Client: Which surface does this antibody Fv cover on its target, a glutathione peroxidase from Agaricomycetes?
The target sequence, possibly a single domain, is: MTRADIKERVDKIIEENKVAVFSKSYCPYCMKAKKLLQNNYSDVQTTVLELDTENDGAQIQDYLQEKSGQRTVPNIFIGQKHIGGSSDLADLENEGKLKALMA
The starting Fv is: VH: EVKLVESGGGLVQPGGSLTLSCATSGFTFDDYLMYWVRQTPEKRLEWVAYIWPKGDEIYYSDAVKGRFTISRDNAKNTLFLQMSRLKSEDTAVYYCARQYSLELDYWGQGTSVTVSS VL: DVVMTQTPLSLPVSLGDQASISCRSSQSVSSSDFFNNLHWYLQKPGQSPKLLIYKISDRFSGVPDRFSGSGSGTDFTLKISRVEAEDLGVYFCSQSTDDFTFTFGGGTKLEIK

Predicted starting complex, target first:
């Protein structure tokens, strides 16, 4: 895929889903984030893209770094806002702030 | 090619100590959750310990908790198991294994530990 | 704790036979649950265990299509449609959980009659 195609794909995923998680299937930090979302927010529209199974996974990560300042996974967006990684998601949940972001 | 090579096994008396090493190559070691799994003389497979990619979360089975220490050196792509206060029940072949998603997709050849007086 | 029960413990076959190995878990495995799942390993004589089937039915890279996994809930089956000499060894089922622990079955030895 071209850089323009990667940008279009990633931006569409973020725009069209309340929660977008860019993930690697072998990453336990990604699993922790997905578990939190499944356990507490299973009713919220969530898309997970497993970058390790994508032919262009590294290029998607490069674009995510360009867009958000973060290349690492999990890379989480809620309501088109960049949330961060697993610890950022957990912090918002523990502070009681995550539910409001899902509205 | 993913390679996992265990070493450090041997014969030790009860109450003794032993450190196992697992040298890895062919993958980005510091991206993966790593396990020690052992196979008893009765051929039962049992997980022993696992360690998260950054070394920031570490877990032990109840059988070894307080006696074994798992660690990793991500600069040298090496996993370790420091075993102390060894018991006859710890006699096994010890395998290093990589977790991909929920499965252990690659295992080393194993290193034999015998605890006998 | 999860208890995995494999049957039979020993399965003598002739080459070319179909073989079927059962695994029963004390804790249900949902086929749709990414975090709680069932896998199969083969340990050939003198070798370490190797991944054969993951997530109930998915063949690991290089595993021939004569191997198939199926099942749901607490009951799972590994089938070999035509046994070859390289298939001999001990087969283990294993349940992974969302706390990253594993429980293994006791093994089924596939051997020549």
């Amino acid at each position: 895929m071209t850089r323009a195609d990667i940008k279009e794909r990633v931006d569409k995923i973020i725009e069209e889903n309340k929660v977008a998680v860019f993930s690697k299937s072998y990453c336990p930090y990604c699993m922790k984030a997905k578990k939190l979302l499944q356990n507490n927010y299973s009713d919220v529209q969530t898309t997970v893209l497993e970058l390790d199974t994508e032919n262009d996974g590294a290029q998607i990560q490069d674009y995510l770094q360009e867009k958000s300042g973060q290349r690492t996974v999990p890379n989480i967006f809620i309501g088109q806002k960049h949330i961060g990684g697993s610890s950022d998601l957990a912090d918002l949940e523990n502070e009681g702030k995550l539910k409001a972001l899902m509205a | 090619e993913v390679k996992l090579v265990e070493s450090g096994g041997g014969l030790v008396q009860p109450g003794g100590s032993l450190t196992l090493s697992c040298a890895t190559s062919g993958f980005t070691f510091d991206d993966y959750l790593m396990y020690w799994v052992r196979q008893t003389p009765e051929k039962r497979l049992e997980w022993v310990a696992y360690i998260w990619p950054k070394g920031d979360e570490i877990y032990y089975s109840d059988a070894v908790k307080g006696r074994f220490t798992i660690s990793r050196d991500n600069a040298k792509n090496t996993l370790f198991l420091q075993m102390s206060r060894l018991k006859s029940e710890d006699t096994a072949v010890y395998y290093c294994a990589r977790q991909y998603s929920l499965e252990l997709d690659y295992w080393g050849q194993g290193t034999s530990v015998t605890v006998s007086s | 704790d999860v208890v995995m029960t494999q049957t039979p413990l020993s399965l003598p076959v002739s080459l070319g036979d179909q073989a079927s190995i059962s695994c029963r878990s004390s804790q249900s495995v949902s086929s749709s649950d990414f975090f709680n799942n069932l896998h199969w390993y083969l340990q050939k004589p003198g070798q370490s265990p190797k991944l054969l089937i993951y997530k109930i039915s998915d063949r690991f890279s290089g595993v021939p299509d004569r191997f198939s996994g199926s099942g749901s809930g607490t009951d799972f089956t590994l089938k070999i449609s035509r046994v070859e000499a390289e298939d001999l060894g001990v087969y283990f089922c294993s349940q992974s959980t969302d706390d990253f622990t594993f429980t293994f079955g006791g093994g089924t030895k596939l051997e020549i009659k």

Consultant: It covers a loop bearing Lys24, Ser25 and Tyr26, and a helical stretch presenting Pro28, Tyr29, Met31, Lys32, Lys34, Lys35 and Gln38. Glu50 and Asp52 lie nearby. Target residues carry no prefix, while H: and L: mark the binder's heavy and light chains, each numbered sequentially. All structures and binding changes here come from computation, not experiment.

Client: Each round is compared with the best design so far, the reference. What does H:p.Asp31Arg do, where the CDR-H1 aspartate rests against Tyr26?

Consultant: Predicted affinity falls sharply. The arginine sits near Lys24, so repulsion between positive charges is a likely cause. L:Phe100 also loses contact with Pro28.

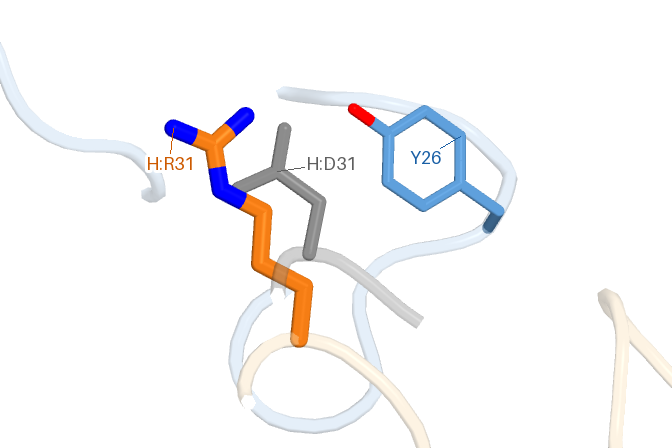
H:p.Asp31Arg beside Tyr26, with the old side chain gray, the new one orange and target residues blue. Throughout, dashed lines are the polar contacts of just the one model drawn; a bond that most other predictions lack is treated as absent in the text.

Client: And L:p.Phe100Leu? This CDR-L3 ring lies against Pro28 and Met31.

Consultant: It underperforms in silico. Leucine only grazes Met31 and misses Pro28, suggesting that it is too small to span both nonpolar side chains.

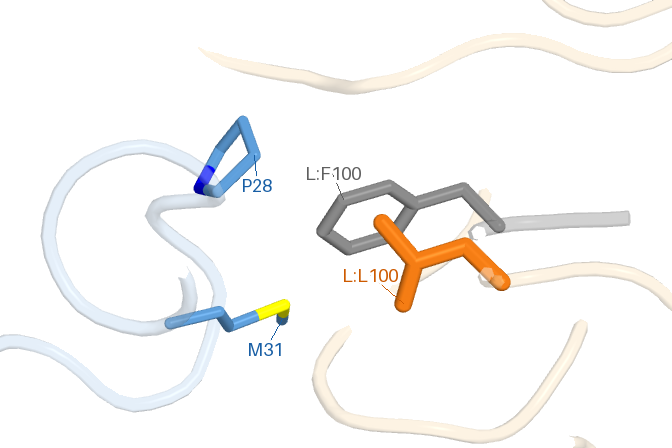
L:p.Phe100Leu with the target's Pro28 and Met31.

Client: In CDR-H2, H:Trp52 contacts Pro28, Tyr29 and Lys32. How does H:p.Trp52Thr fare?

Consultant: Predicted binding is much weaker, and the variant has no reliable modelled placement. Threonine probably cannot replace the broad aromatic face those residues lean on.

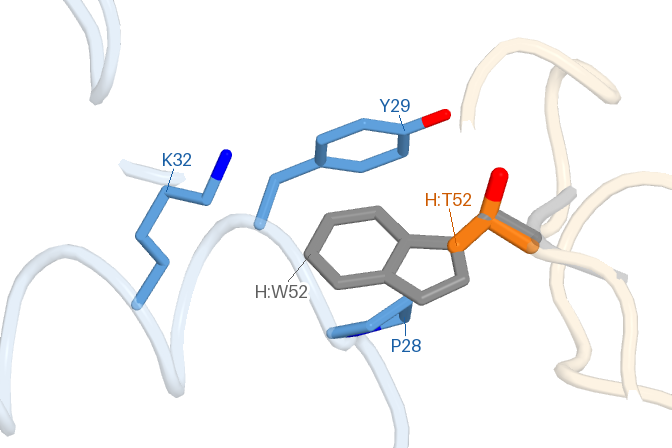
H:p.Trp52Thr laid onto the earlier design's pose, with Pro28, Tyr29 and Lys32.

Client: Its neighbor H:Pro53 nestles against Pro28 and Tyr29. What about H:p.Pro53Ile?

Consultant: That is predicted to be deleterious. Isoleucine keeps both contacts, but Tyr29 loses its backbone hydrogen bond with H:Lys54 and its packing with H:Asp56, and L:Phe100 leaves Pro28. Proline may hold the loop in shape for its neighbors.

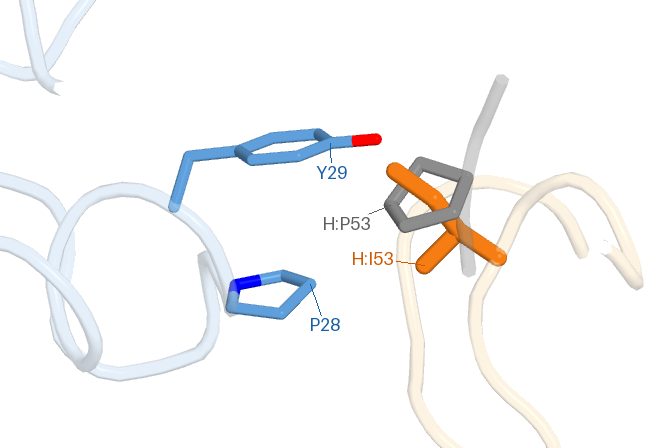
H:p.Pro53Ile with the target's Pro28 and Tyr29.

Client: In CDR-L1, L:Phe34 just brushes Lys34. What comes of L:p.Phe34Tyr?

Consultant: Predicted affinity is essentially unchanged, so the starting design remains the reference. Tyrosine lies against Lys34 and hydrogen-bonds to it, but that bond may merely replace one with water.

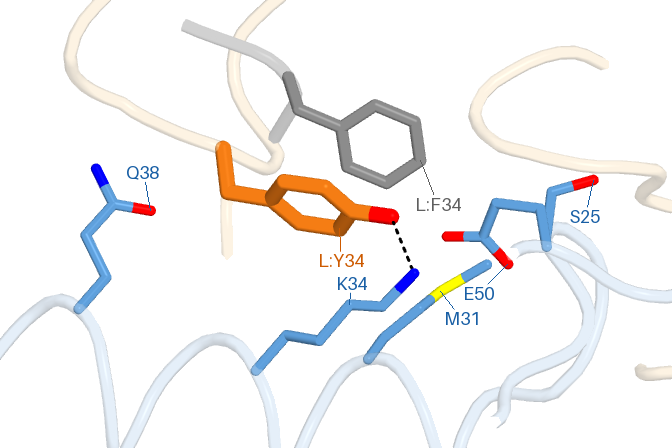
L:p.Phe34Tyr with Ser25, Met31, Lys34, Gln38 and Glu50.

Client: What happens with H:p.Tyr32Lys, at a CDR-H1 ring that leans on Tyr26?

Consultant: It is inferior by the score. Lysine still reaches Tyr26, but H:Tyr100 loses its hydrogen bond to Asp52. The original ring may both fit Tyr26 better and steady CDR-H3.

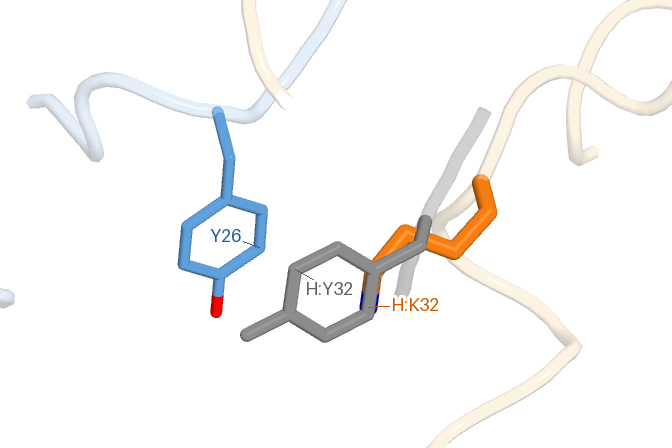
H:p.Tyr32Lys beside the target's Tyr26.

Client: H:Gln99, in CDR-H3, makes only glancing contact with Tyr26 and Met31. And H:p.Gln99Glu?

Consultant: Predicted affinity falls steeply, and no dependable binding arrangement emerges. Such faint contacts do not explain it, though a charge in a sheltered position could be costly.

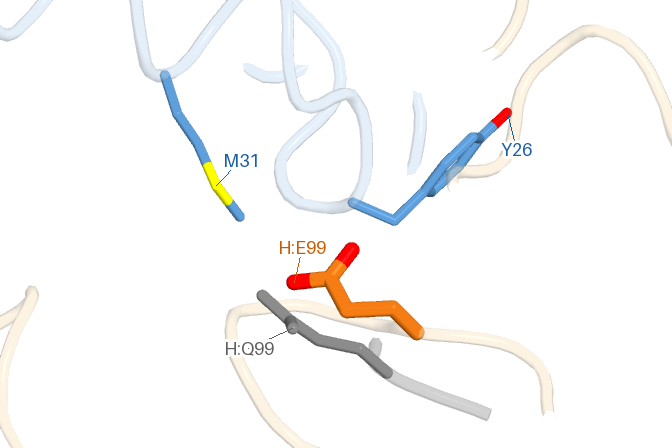
H:p.Gln99Glu with the target's Tyr26 and Met31.

Client: This round pairs L:p.Ser32Glu with L:p.Phe34Glu. The serine has no stable target contact, and the phenylalanine skims Lys34.

Consultant: The pair outperforms the reference in silico and is carried forward. L:Glu34 forms a salt bridge with Lys34, despite sitting near the similarly charged Glu50, while L:Glu32 finds no lasting partner. Negative charge plausibly suits this lysine-rich helix, but neither edit can take the credit alone.

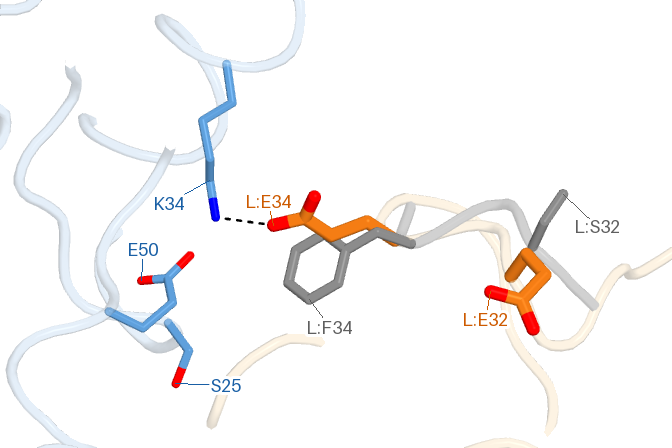
L:p.Ser32Glu and L:p.Phe34Glu with Ser25, Lys34 and Glu50.

Client: Back at the ring against Tyr26, what does H:p.Tyr32Thr give?

Consultant: Much weaker predicted binding. Threonine makes no consistent target contact. It is probably too short for Tyr26, which lysine could at least reach.

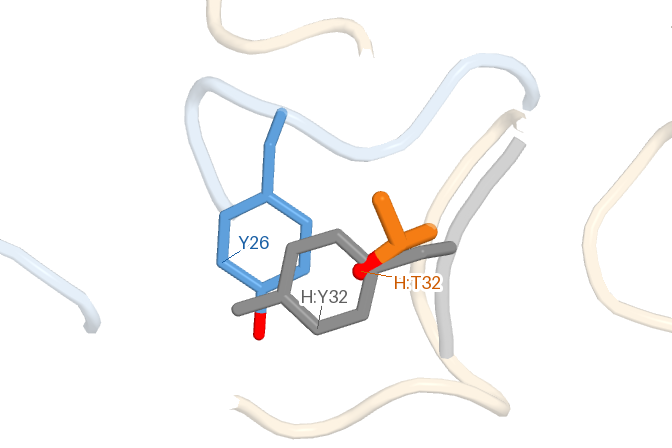
H:p.Tyr32Thr beside the target's Tyr26.

Client: Consider H:p.Lys54Gln with H:p.Ser101Tyr. The lysine lies against Tyr29 and bonds to it through the backbone; the serine now lightly touches Ser25, Tyr26 and Met31.

Consultant: Together they are predicted to be deleterious. Glutamine preserves both Tyr29 interactions, and the tyrosine settles against Ser25. The contacts offer no clear explanation, and either edit could be responsible.

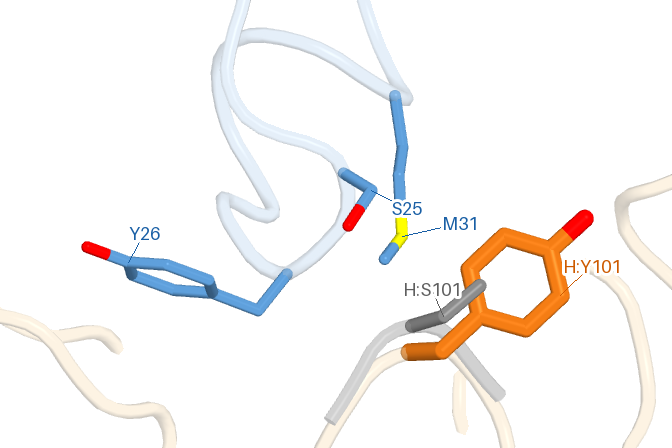
H:p.Ser101Tyr with Ser25, Tyr26 and Met31.

Client: How about H:p.Asp31Glu, again replacing the aspartate that rests on Tyr26?

Consultant: Predicted affinity rises, and this becomes the reference. Glutamate makes a salt bridge with Lys24 and a hydrogen bond to Tyr26. Its extra methylene seems to bring the negative charge within reach of the lysine that apparently repels arginine.

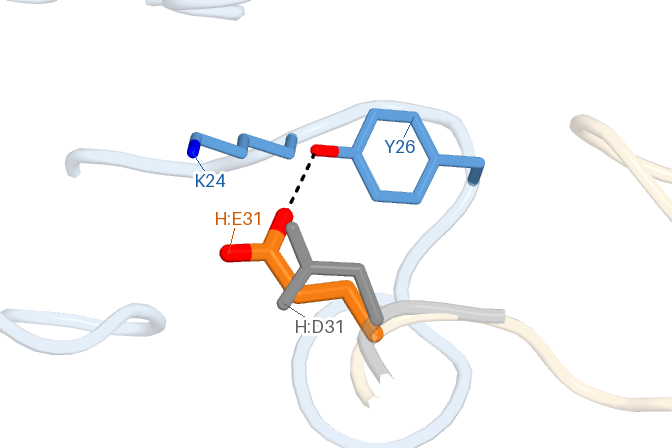
H:p.Asp31Glu with the target's Lys24 and Tyr26.

Client: H:Leu102, in CDR-H3, has marginal contact with Met31. What follows from H:p.Leu102Trp?

Consultant: The variant underperforms in silico. Tryptophan holds no persistent contact with the target, perhaps because it is too bulky for the space by Met31.

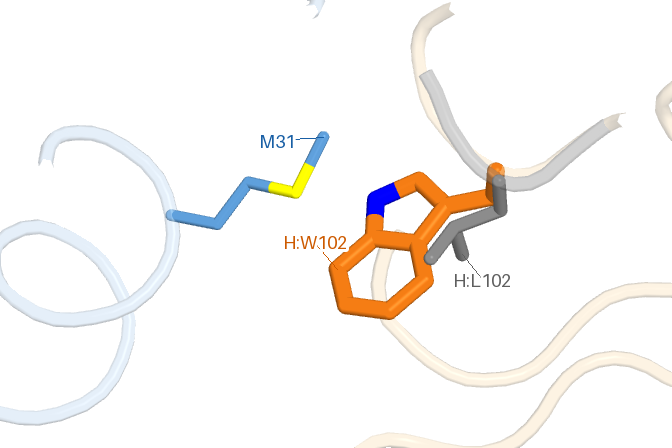
H:p.Leu102Trp beside the target's Met31.

Client: What of H:p.Trp52Phe with H:p.Ser101Gly? The tryptophan covers Pro28, Tyr29 and Lys32, and the serine grazes Ser25, Tyr26 and Met31.

Consultant: The combination is predicted to be neutral and is not adopted. Both positions keep their contacts, and L:Phe100 gains one with Lys32. Given the threonine result, an aromatic ring may be what H:52 needs, although these two edits could offset each other.

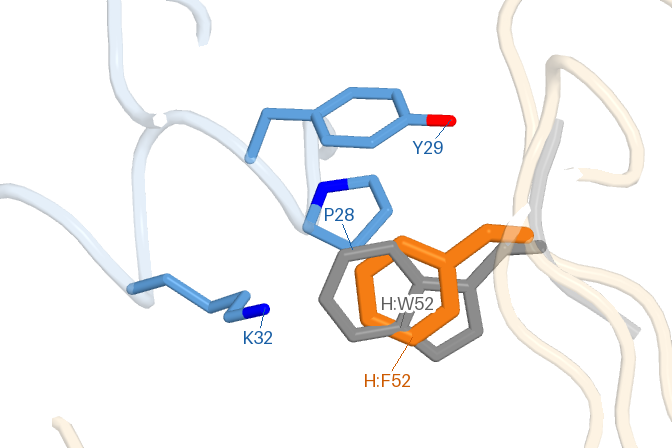
H:p.Trp52Phe with Pro28, Tyr29 and Lys32.

Client: And H:p.Tyr32Ala with H:p.Ser101Asp, changing the ring on Tyr26 and that same lightly engaged serine?

Consultant: This is far inferior by the score. Alanine loses touch with the target, while the aspartate meets Ser25 and H:Glu31 leans onto Tyr26. Losing the ring fits the earlier H:32 results, but the aspartate may contribute too.

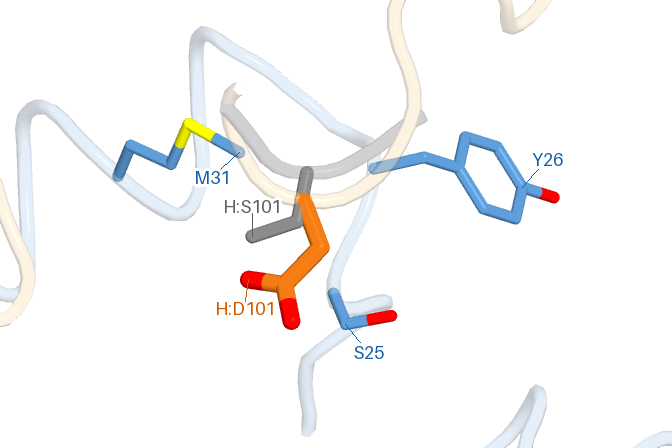
H:p.Ser101Asp with Ser25, Tyr26 and Met31.

Client: H:Glu31 pairs with Lys24 and hydrogen-bonds to Tyr26. What does H:p.Glu31Ala do?

Consultant: Predicted binding is weaker. Alanine loses both bonds and only skims Tyr26, and H:Trp52 parts from Lys32. H:Ser101 gains packing and a backbone-to-backbone hydrogen bond with Ser25, apparently too little to replace the glutamate's interactions.

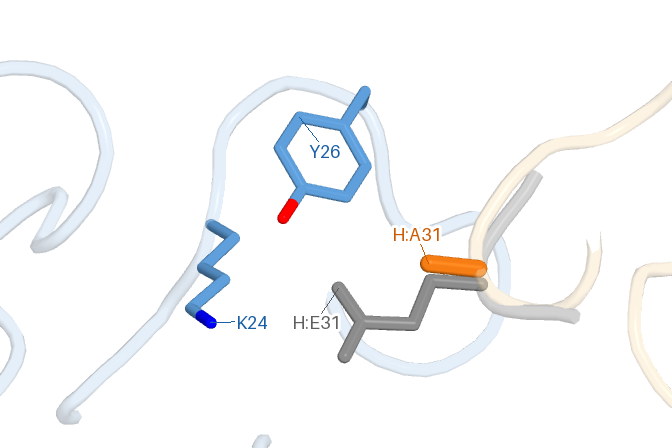
H:p.Glu31Ala with the target's Lys24 and Tyr26.

Client: Take H:p.Tyr32Ile with H:p.Glu57Pro. The tyrosine contacts Tyr26, and the CDR-H2 glutamate forms a salt bridge with Lys32.

Consultant: They are predicted to be strongly deleterious. Isoleucine still meets Tyr26, but proline loses the salt bridge, and Tyr29 loses its hydrogen bonds with H:Lys54 and H:Asp56, plus its packing with the latter. H:Glu31 gains packing against Tyr26, and L:Glu32 a backbone hydrogen bond with Gln38. Proline may distort CDR-H2, though the edits' effects cannot be separated.

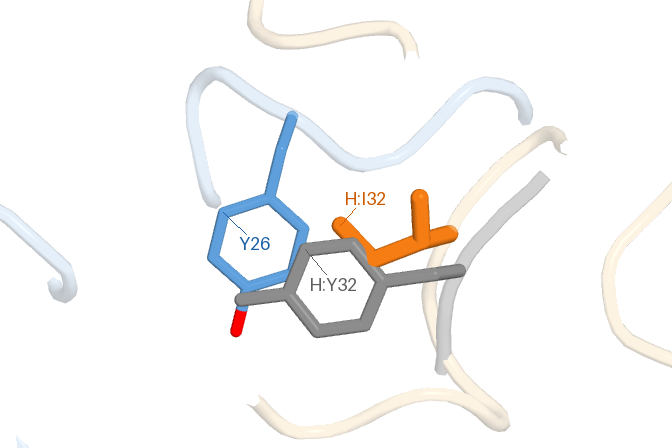
H:p.Tyr32Ile beside the target's Tyr26.

Client: L:Phe102, in CDR-L3, has no regular contact with the target. How does L:p.Phe102Thr compare?

Consultant: It is superior by the score and becomes the reference. Threonine makes no regular contact either, so the contacts leave the gain unexplained. An indirect effect on neighboring loops is possible.

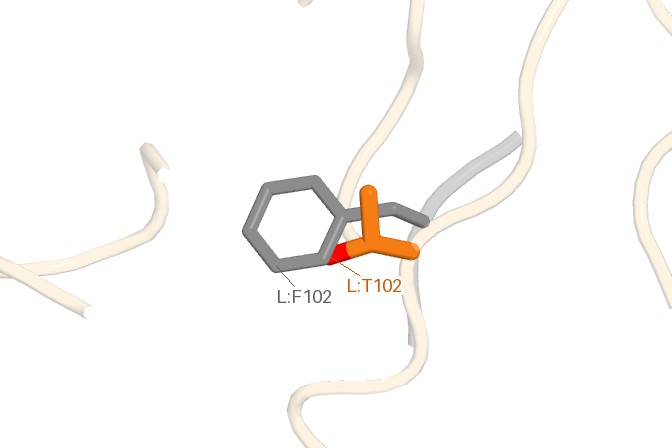
L:p.Phe102Thr, with no target residue close enough to be drawn.

Client: Which design is best overall?

Consultant: The one combining H:p.Asp31Glu, L:p.Ser32Glu, L:p.Phe34Glu and L:p.Phe102Thr. Its predicted binding is much stronger than the starting design's, and its interface is modelled with confidence.
Its sequence is: VH: EVKLVESGGGLVQPGGSLTLSCATSGFTFDEYLMYWVRQTPEKRLEWVAYIWPKGDEIYYSDAVKGRFTISRDNAKNTLFLQMSRLKSEDTAVYYCARQYSLELDYWGQGTSVTVSS VL: DVVMTQTPLSLPVSLGDQASISCRSSQSVSSEDEFNNLHWYLQKPGQSPKLLIYKISDRFSGVPDRFSGSGSGTDFTLKISRVEAEDLGVYFCSQSTDDFTTTFGGGTKLEIK

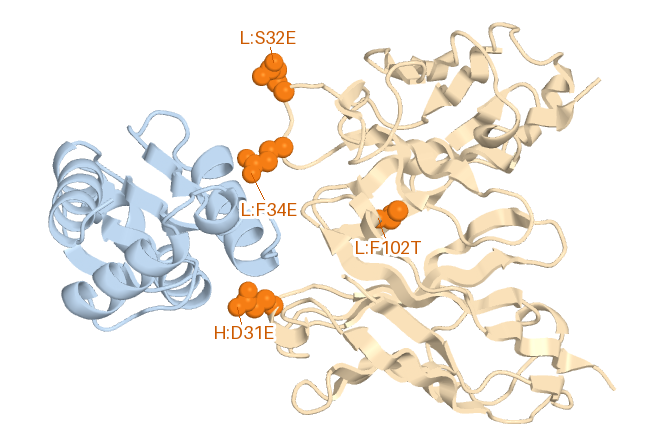
The final complex, with the target pale blue, the binder pale orange and side chains that differ from the start as orange spheres.

Client: So what does this target want from a binder?

Consultant: The predictions favor an aromatic center bordered by acidic residues. At the center, they favor H:Tyr32 against Tyr26, an aromatic ring at H:52 over Pro28, Tyr29 and Lys32, and L:Phe100 across Pro28 and Met31, with H:Pro53 supporting the loop that grips Tyr29. H:Leu33, H:Tyr100, H:Leu102 and L:Phe35 also line the modelled interface, though of these only H:Leu102 is varied here.

Around that center, the predictions favor carboxylates that reach the target's lysines, most clearly H:Glu31 for Lys24. L:Glu34 pairs with Lys34, H:Glu57 with Lys32 and L:Asp98 with Lys35, though their individual worth is not isolated. Away from direct contact, threonine is preferred to phenylalanine at L:102.

The predictions disfavor positive charge near Lys24, nonaromatic replacements for the central rings, tryptophan at H:102 and edits that loosen CDR-H2's hold on Tyr29. Negative charge is not favored everywhere either: glutamate at H:99 brings a large predicted loss.